Substitutions in a minibinder against a bacterial outer membrane lipoprotein-sorting protein

The starting design is a helical minibinder of 87 residues that lays its first and third helices against a largely helical patch of the target, a bacterial outer membrane lipoprotein-sorting protein. All structures and binding effects described here are computed, and none has been measured.

Target sequence: MTWGGRASRGRWIVLLAALLLTSATVPSGAQEGSDKKALEIVQRTIAAYGGEASVYLLRQRGQLRGFVKAYLEDGSTREGEITIRFLHRLEKQDELRQVELRFPNAPTLIITYDGERVWGTENGAPIVLRLRTEAAFRAELKHNYEALLRYREYKAQVKYVGREKRSGIDVDVLDLVRPDGSTTRYFISARTFRILHLEYDVTVPLVNRPIRFRDSFYDFRVVQTTLVPYRTERYEDGRLVQEIRFTEVAYGMQIEESQFRPPGS

Starting design: MKFKSAKEAEDYLFKLHVNILMKNLGMPLPEDGFDVTDEEFEEIVKDAYETVTTPRQKNFVKGFHKSHKIKKENGYESPFSDSDDLR

Backbone model:
Amino acid sequence: MTWGGRASRGRWIVLLAALLLTSATVPSGAQEGSDKKALEIVQRTIAAYGGEASVYLLRQRGQLRGFVKAYLEDGSTREGEITIRFLHRLEKQDELRQVELRFPNAPTLIITYDGERVWGTENGAPIVLRLRTEAAFRAELKHNYEALLRYREYKAQVKYVGREKRSGIDVDVLDLVRPDGSTTRYFISARTFRILHLEYDVTVPLVNRPIRFRDSFYDFRVVQTTLVPYRTERYEDGRLVQEIRFTEVAYGMQIEESQFRPPGS
Amino acid sequence: MKFKSAKEAEDYLFKLHVNILMKNLGMPLPEDGFDVTDEEFEEIVKDAYETVTTPRQKNFVKGFHKSHKIKKENGYESPFSDSDDLR
């Protein structure tokens, strides 16, 4: 259980309403370079996903399980199982992540980011990750829907791009711009403040031009006080390449940093 | 209320978050849950803000306060259940 502590009720003297949290402000570098309208939208999006406690504390650690369908270039599909484990290190302001993929007639692939390196195993044996696989994994560590909710952790600026209509839905378009210049573009429902899509470029070694990734989110459900898309689609240069359908989502699990590190050191 | 550490303050704010959400959904509070007035809420947030020390922690408390205000303005009914808009 990630929450606990002592209950305390009605023991304090009610003081005047001169609480000046905003005037006694804590500096925020991310807010200094961000558009006011973009920040207002992000704040409503954070609230739509459950608020700061859900985003930073509940979603600090967890596991998602489900099915993955890969759409191959030859038009065939492969279906398998996916498990995602993660841990946000609040003081270091980073995320440890592990993705396990189990396809029929293939070794179990596990890809891990341990805070320093991305590495992989097949059936427990170390492998050299394919360049495109590693590039996509590294890009996803940076470009995901939670990154907007946690934008302060990245010292990123949020910029308002404009309003569009997509499939009859009004969306506000925001850019999350990191100090290194990398950018994630978010498409947020103007009515519900849910993140419907995001886009970003992935540079793969030995490929002369970046690949445009788009992730689209569907089947939103409430889990443990937070909003979670249970179906995700990924497009590369406009071609659907992956669909994930989650069946189990659990936050607050006992997940420790050591689970992301190679055994023995 | 006085907190002994930043962790205690953050843990308490999370528990407070769960209690408020459960109450607003009409669900029973957790066994160790509690109910607070608006005035008690503001004092708890103030005490947490005064307890936490790092810029990250202070930004969290400030954001916690703002997210609560946004949800209160919207009537607590909506962020999770407005499915007619989204496919």

Residues belong to the binder unless marked as the target's. F14 in helix 1, with F60 and F64 in helix 3, covers a nonpolar surface around target A53 and L57, and H17 hydrogen-bonds to target S54. Near one end of helix 3, R56 pairs with target E91, and toward the other, I70 rests on target Q43, R44 and A47. Each variant is made from, and compared with, the parent sequence, meaning the best design up to that point.

Variant 1. H17N replaces the helix 1 histidine that lies against target A53 and hydrogen-bonds to target S54. The predicted grip on the target loosens, and the substitution is dropped. The variant cannot be placed reliably, so its contacts are unknown. Asparagine can also form hydrogen bonds, but it may lack the reach and ring surface needed to serve both target residues at once.

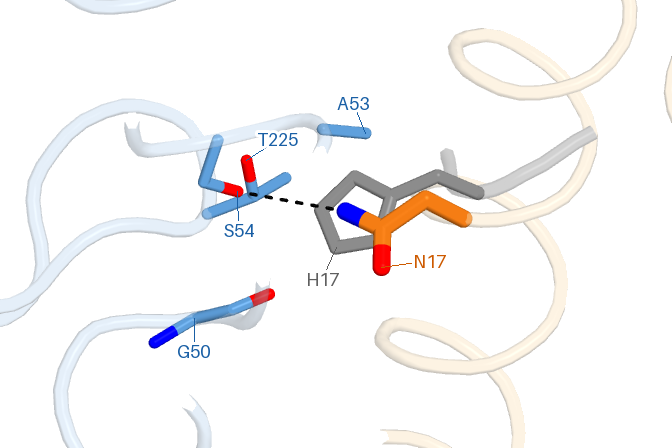
H17N beside target G50, A53, S54 and T225, with the old side chain in gray, the new one in orange and target residues in blue. The close-ups each come from a single predicted structure, whose polar contacts are dashed; the text goes by what most predictions agree on, which may be fewer bonds.

Variant 2. F14L shrinks the helix 1 side chain that covers target A53, L57 and L58. Following this substitution, computed binding is essentially unaltered, and the parent sequence stands. Leucine keeps target A53 and L57 but loses target L58, while the binder shifts and the P79 backbone gains a hydrogen bond to target R194. A smaller nonpolar residue appears adequate here.

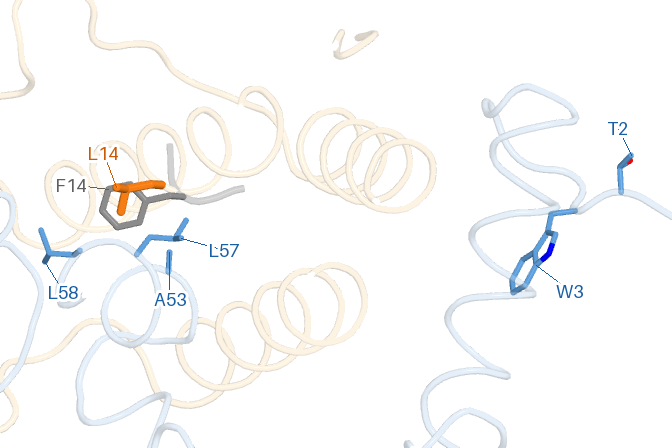
F14L with target A53, L57 and L58.

Variant 3. G33W puts tryptophan at a loop glycine that has no lasting contact with the target. The substitution is predicted to impair binding and is not kept. No dependable bound arrangement emerges, so contacts offer no explanation. The loop may need a backbone conformation that glycine adopts easily, or may lack room for so large a ring.

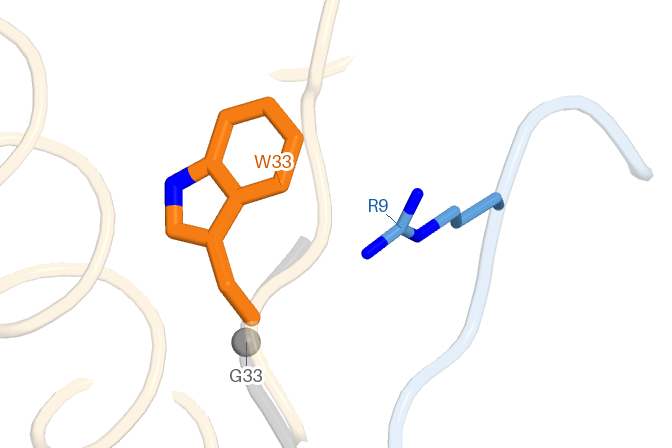
G33W near target R9, with the variant laid onto the pose of the parent sequence.

Variant 4. R56S shortens the helix 3 arginine that forms a salt bridge with target E91, leans on target L90 and hydrogen-bonds to that leucine's backbone. Affinity is expected to stay about where it is, and R56 is retained. In a shifted pose, serine hydrogen-bonds to target E91, touches target Y56 and makes backbone hydrogen bonds to both. T54 also bonds to target E91, and D84 engages target R191 and R194. These gains may offset the contacts that N59, K66 and S67 lose along helix 3.

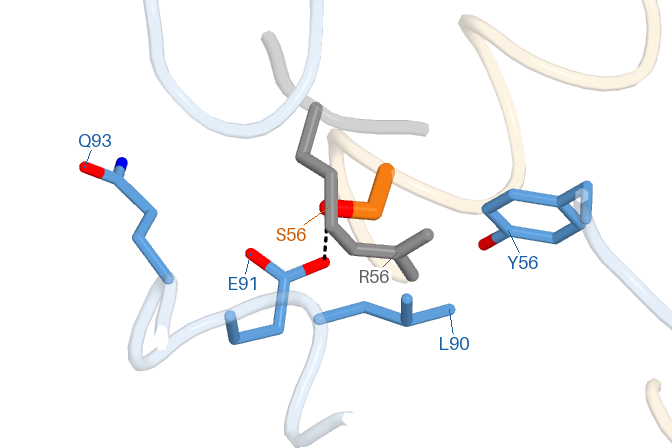
R56S with target Y56, L90, E91 and Q93.

Variant 5. R56L puts a nonpolar side chain in place of the same arginine, beside target L90 and E91. If tested, this variant is expected to come out behind the parent sequence, which is kept. Its position on the target is uncertain. Arginine and serine both offer target E91 a polar partner and leucine cannot, which suggests that polarity matters more here than length or positive charge.

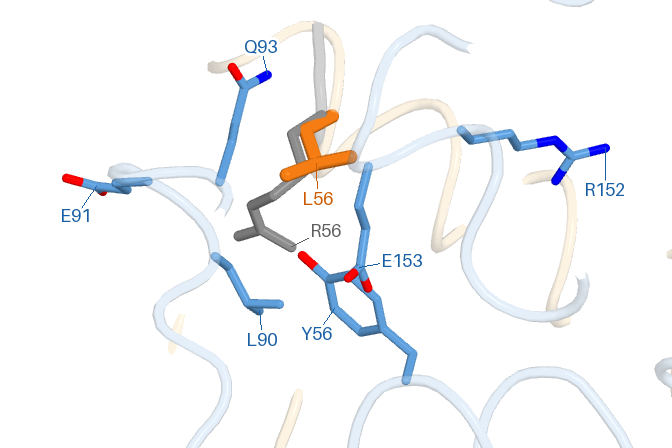
R56L with target Y56, L90, E91, Q93, R152 and E153.

Variant 6. N74L replaces an asparagine late in helix 3 that only grazes target R44. On this prediction, binding would be much stronger, and the variant becomes the parent sequence. Leucine itself makes only glancing contact with target R44 and F193, too little to explain so large a gain. The binder does settle differently, with S67 hydrogen-bonding to the backbone of target E52 and L86 resting on target Y218. Leucine favors helices more than asparagine does, so it may act by steadying this end of helix 3.

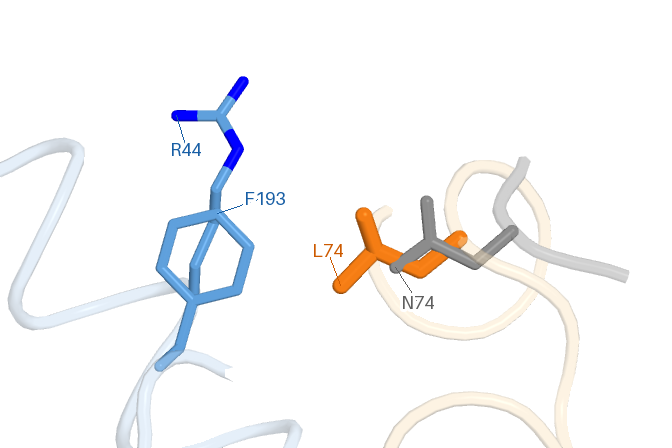
N74L with target R44 and F193.

Variant 7. H17Y and R87L are made together. In the parent sequence, H17 touches target A53 and hydrogen-bonds to target S54 and T225, while the C-terminal R87 bonds through its backbone to target R231. The modelled grip loosens greatly, and neither substitution is kept. No reliable complex is obtained. Tyrosine may be too long for the histidine's polar site, which would agree with the sensitivity seen for H17N, but a contribution from R87L cannot be excluded.

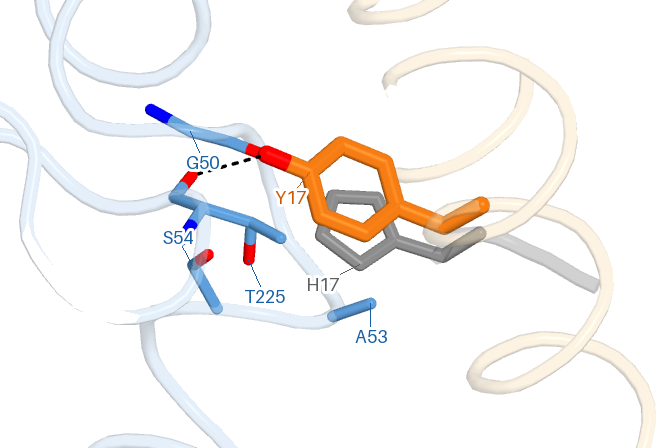
H17Y with target G50, A53, S54 and T225.

Variant 8. N59E alters a helix 3 residue lying against target R152, and L86A trims a tail leucine that contacts target I169, L196 and Y218. Following the pair, predicted binding is about the same, and the parent sequence stands. Glutamate still touches target R152, whereas alanine keeps only target Y218. Elsewhere, R56 gains contact with target Y56 and a salt bridge to target E153, and L74 settles on target F193. Gains and losses may cancel, or both substitutions may matter little.

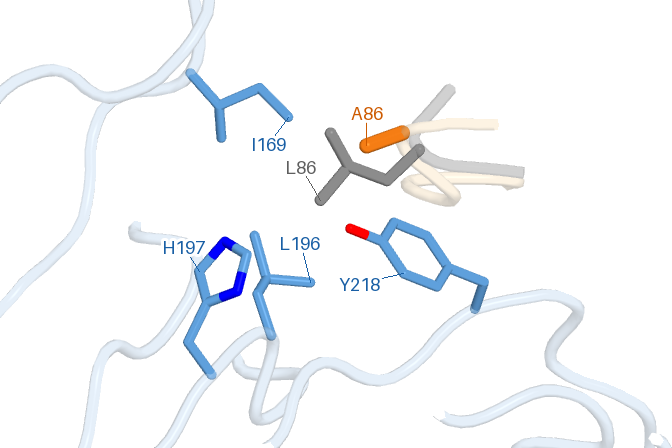
L86A with target I169, L196, H197 and Y218.

Variant 9. L21M changes a helix 1 residue that touches target T225, and D85E lengthens a tail aspartate that has no persistent target contact in the current parent sequence. Together they are predicted to improve binding, and both are carried forward. Methionine keeps the contact with target T225, while F14 loses target A53. Glutamate lies against target I169, hydrogen-bonds to target S189 and T192, and forms a salt bridge with target R191. Its extra methylene plausibly brings the carboxylate within reach of this polar cluster, although neither substitution is examined alone.

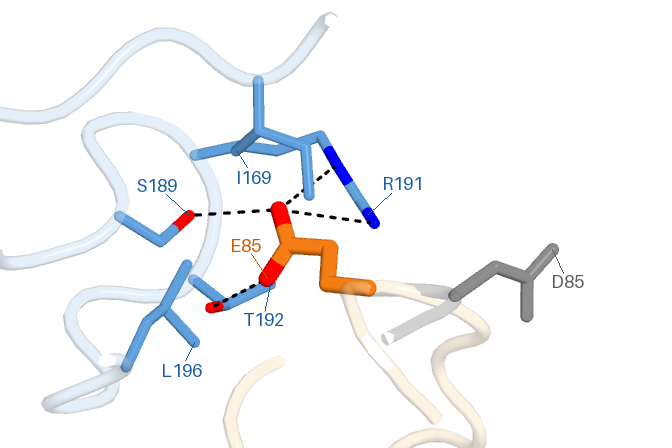
D85E with target I169, S189, R191, T192 and L196.

Variant 10. F14L is made again, now in a parent sequence where F14 covers target L57 and L58. Affinity is expected to stay roughly level, and phenylalanine is retained. Leucine touches only target L57. F80 also loses target T225 and T226, and S83 loses a hydrogen bond to target R191. As in variant 2, the aromatic ring seems dispensable.

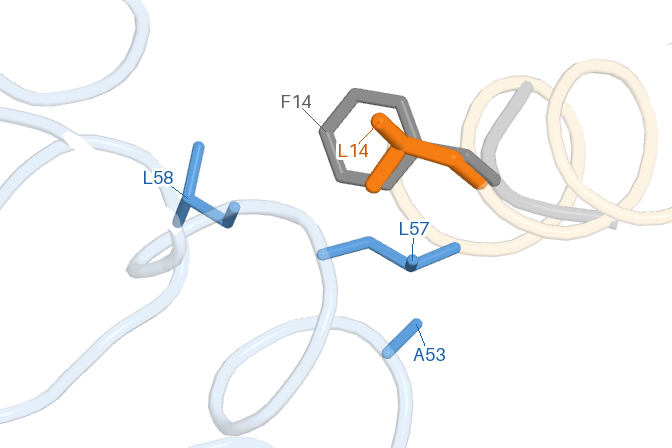
F14L in the later parent sequence, with target A53, L57 and L58.

Variant 11. F14I places isoleucine at the same site over target L57 and L58. The prediction puts this variant behind the parent sequence, and it is set aside. The binder shifts, yet isoleucine touches both target leucines, so the contacts do not account for the loss. Since leucine is tolerated, the likelier cause is isoleucine's branching next to the backbone, which may suit helix 1 or its seating less well.

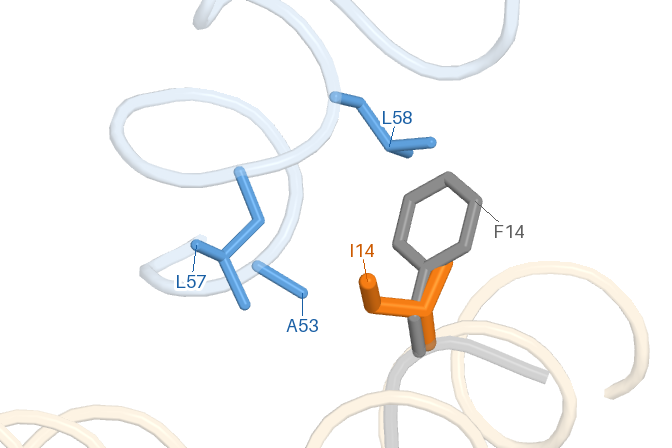
F14I with target A53, L57 and L58.

Variant 12. R56P introduces proline into helix 3, where arginine contacts target L90 and pairs with target E91. On this prediction, binding would be weaker, so R56 stays. Proline makes no sustained contact with the target, and as the binder moves, L74 gains target F193 while F80 loses target T225. Like leucine, proline offers target E91 no polar side chain, and it may also distort the local backbone.

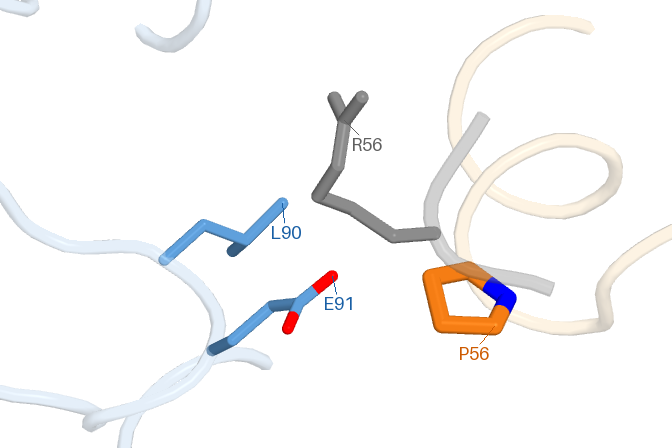
R56P with target L90 and E91.

Variant 13. D35E lengthens a loop residue with no regular target contact, and N59D adds negative charge at a helix 3 position that now only brushes target E52 and R152. The computed grip neither tightens nor loosens appreciably, and the pair is not adopted. E35 remains unengaged and D59 remains marginal, although L74 gains contact with target F193. Both substituted positions appear peripheral.

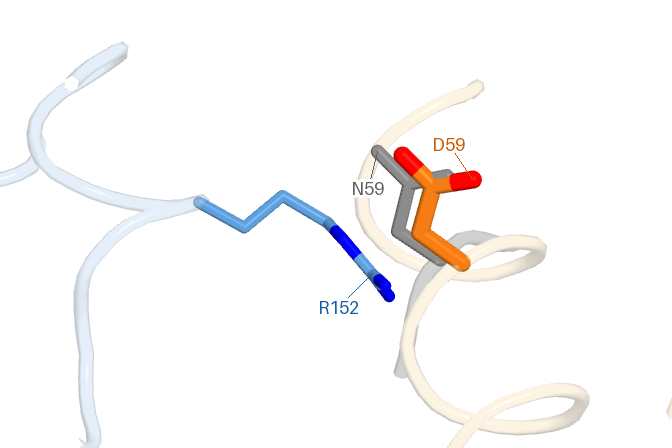
N59D with target R152.

Variant 14. I70A cuts back the helix 3 isoleucine seated on target Q43, R44 and A47. Following this substitution, predicted binding is sharply reduced, and isoleucine is kept. The variant has no well-defined placement on the target. Isoleucine probably fills the space above the small target A47 and between the aliphatic stems of target Q43 and R44, which a lone methyl group cannot do.

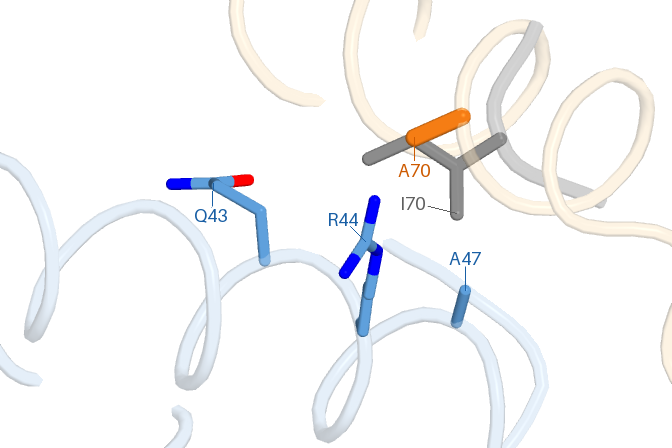
I70A with target Q43, R44 and A47, the variant being laid onto the pose of the parent sequence.

Variant 15. F60H and F80I replace two phenylalanines. F60 in helix 3 covers target E52, A53, Y56 and L57, and F80 in helix 4 lies against target G50, V222, T225, T226 and L227. The pair is predicted to impair binding severely and is discarded. In the shifted complex, histidine hydrogen-bonds to target E52 and touches target Y56 but leaves target A53 and L57, while isoleucine merely skims target R194. P79 and S81 lose their backbone hydrogen bonds to target R194, and P79 leaves target A48, although L74 gains target F193. Lost nonpolar burial is the likely cause, but it cannot be apportioned between the two sites.

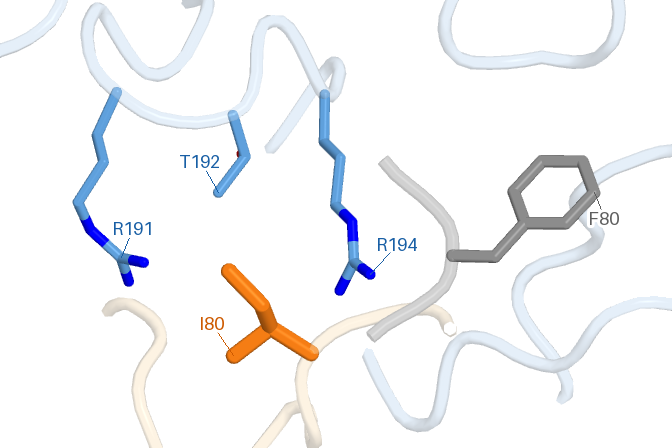
F80I with target R191, T192 and R194, the old binder being laid onto the new pose.

Variant 16. P79L replaces a helix 4 proline that touches target A48 and hydrogen-bonds through its backbone to target R194. Affinity is expected to increase, and the variant becomes the parent sequence. Leucine preserves both interactions while the binder shifts, bringing L74 onto target R44 and F193, and F80 onto target A48. In exchange, E73 loses a salt bridge to target R44, and F80 leaves target T225 and T226. Closer nonpolar packing around target A48 and F193 may outweigh those losses.

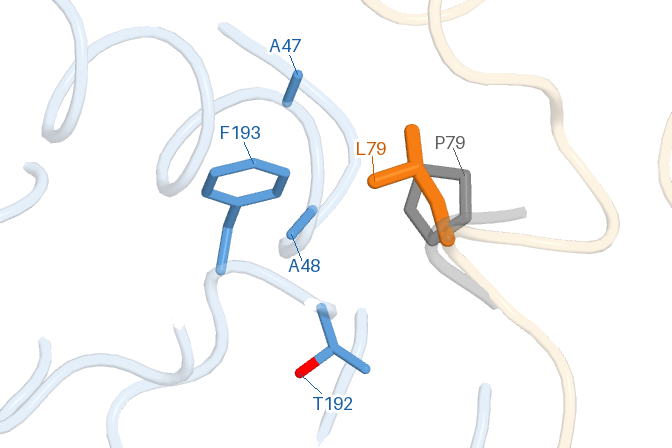
P79L with target A47, A48, T192 and F193.

Variant 17. S67Y enlarges a helix 3 serine that sits against target G51 and hydrogen-bonds to the backbone of target E52. If tested, the variant is expected to fall far behind the parent sequence, so serine is kept. Tyrosine contacts target A47, G50 and G51 but lacks the hydrogen bond. The binder is displaced, separating H17 from target T225 and F60 from target Y56. The ring probably acts as a wedge where helix 3 passes close to the target's glycine loop.

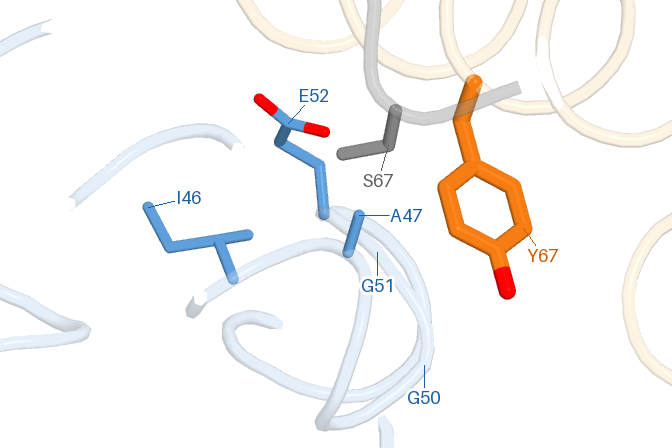
S67Y with target I46, A47, G50, G51 and E52.

The best design overall is variant 16, which carries L21M, N74L, P79L and D85E. Its predicted binding is far better than that of the starting design, and its interface is modelled with confidence.

Final design: MKFKSAKEAEDYLFKLHVNIMMKNLGMPLPEDGFDVTDEEFEEIVKDAYETVTTPRQKNFVKGFHKSHKIKKELGYESLFSDSDELR

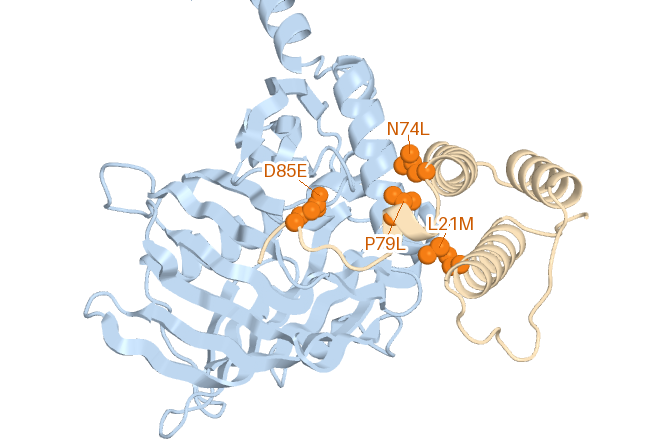
The whole final complex, with the target in pale blue, the binder in pale orange and the side chains that differ from the starting design as orange spheres.

For this target, the predictions favor a binder that covers the helical surface from target Q43 to L58 with nonpolar side chains and a few well-placed hydrogen bonds. Helix 3 carries much of that interface. It calls for a substantial aliphatic residue at position 70, a small polar residue at 67 against the target's glycine loop, and probably phenylalanine at 60, although F60 is changed only alongside F80. On helix 1, histidine is preferred at 17, facing target S54 and T225, and either phenylalanine or leucine serves at 14. Position 56 does best with a polar partner for target E91, such as arginine or serine.

Toward the binder's C terminus, the predictions favor leucine at 74 and 79, near target F193 and A48, with F80 retained. Glutamate at 85, favored in combination with M21, reaches target S189, R191 and T192. Positions 35, 59 and 86 appear tolerant of the paired substitutions tried. The predictions argue against bulk at 67, truncation at 70, asparagine at 17, isoleucine at 14, leucine or proline at 56 and tryptophan in place of G33, and against the combinations H17Y with R87L and F60H with F80I.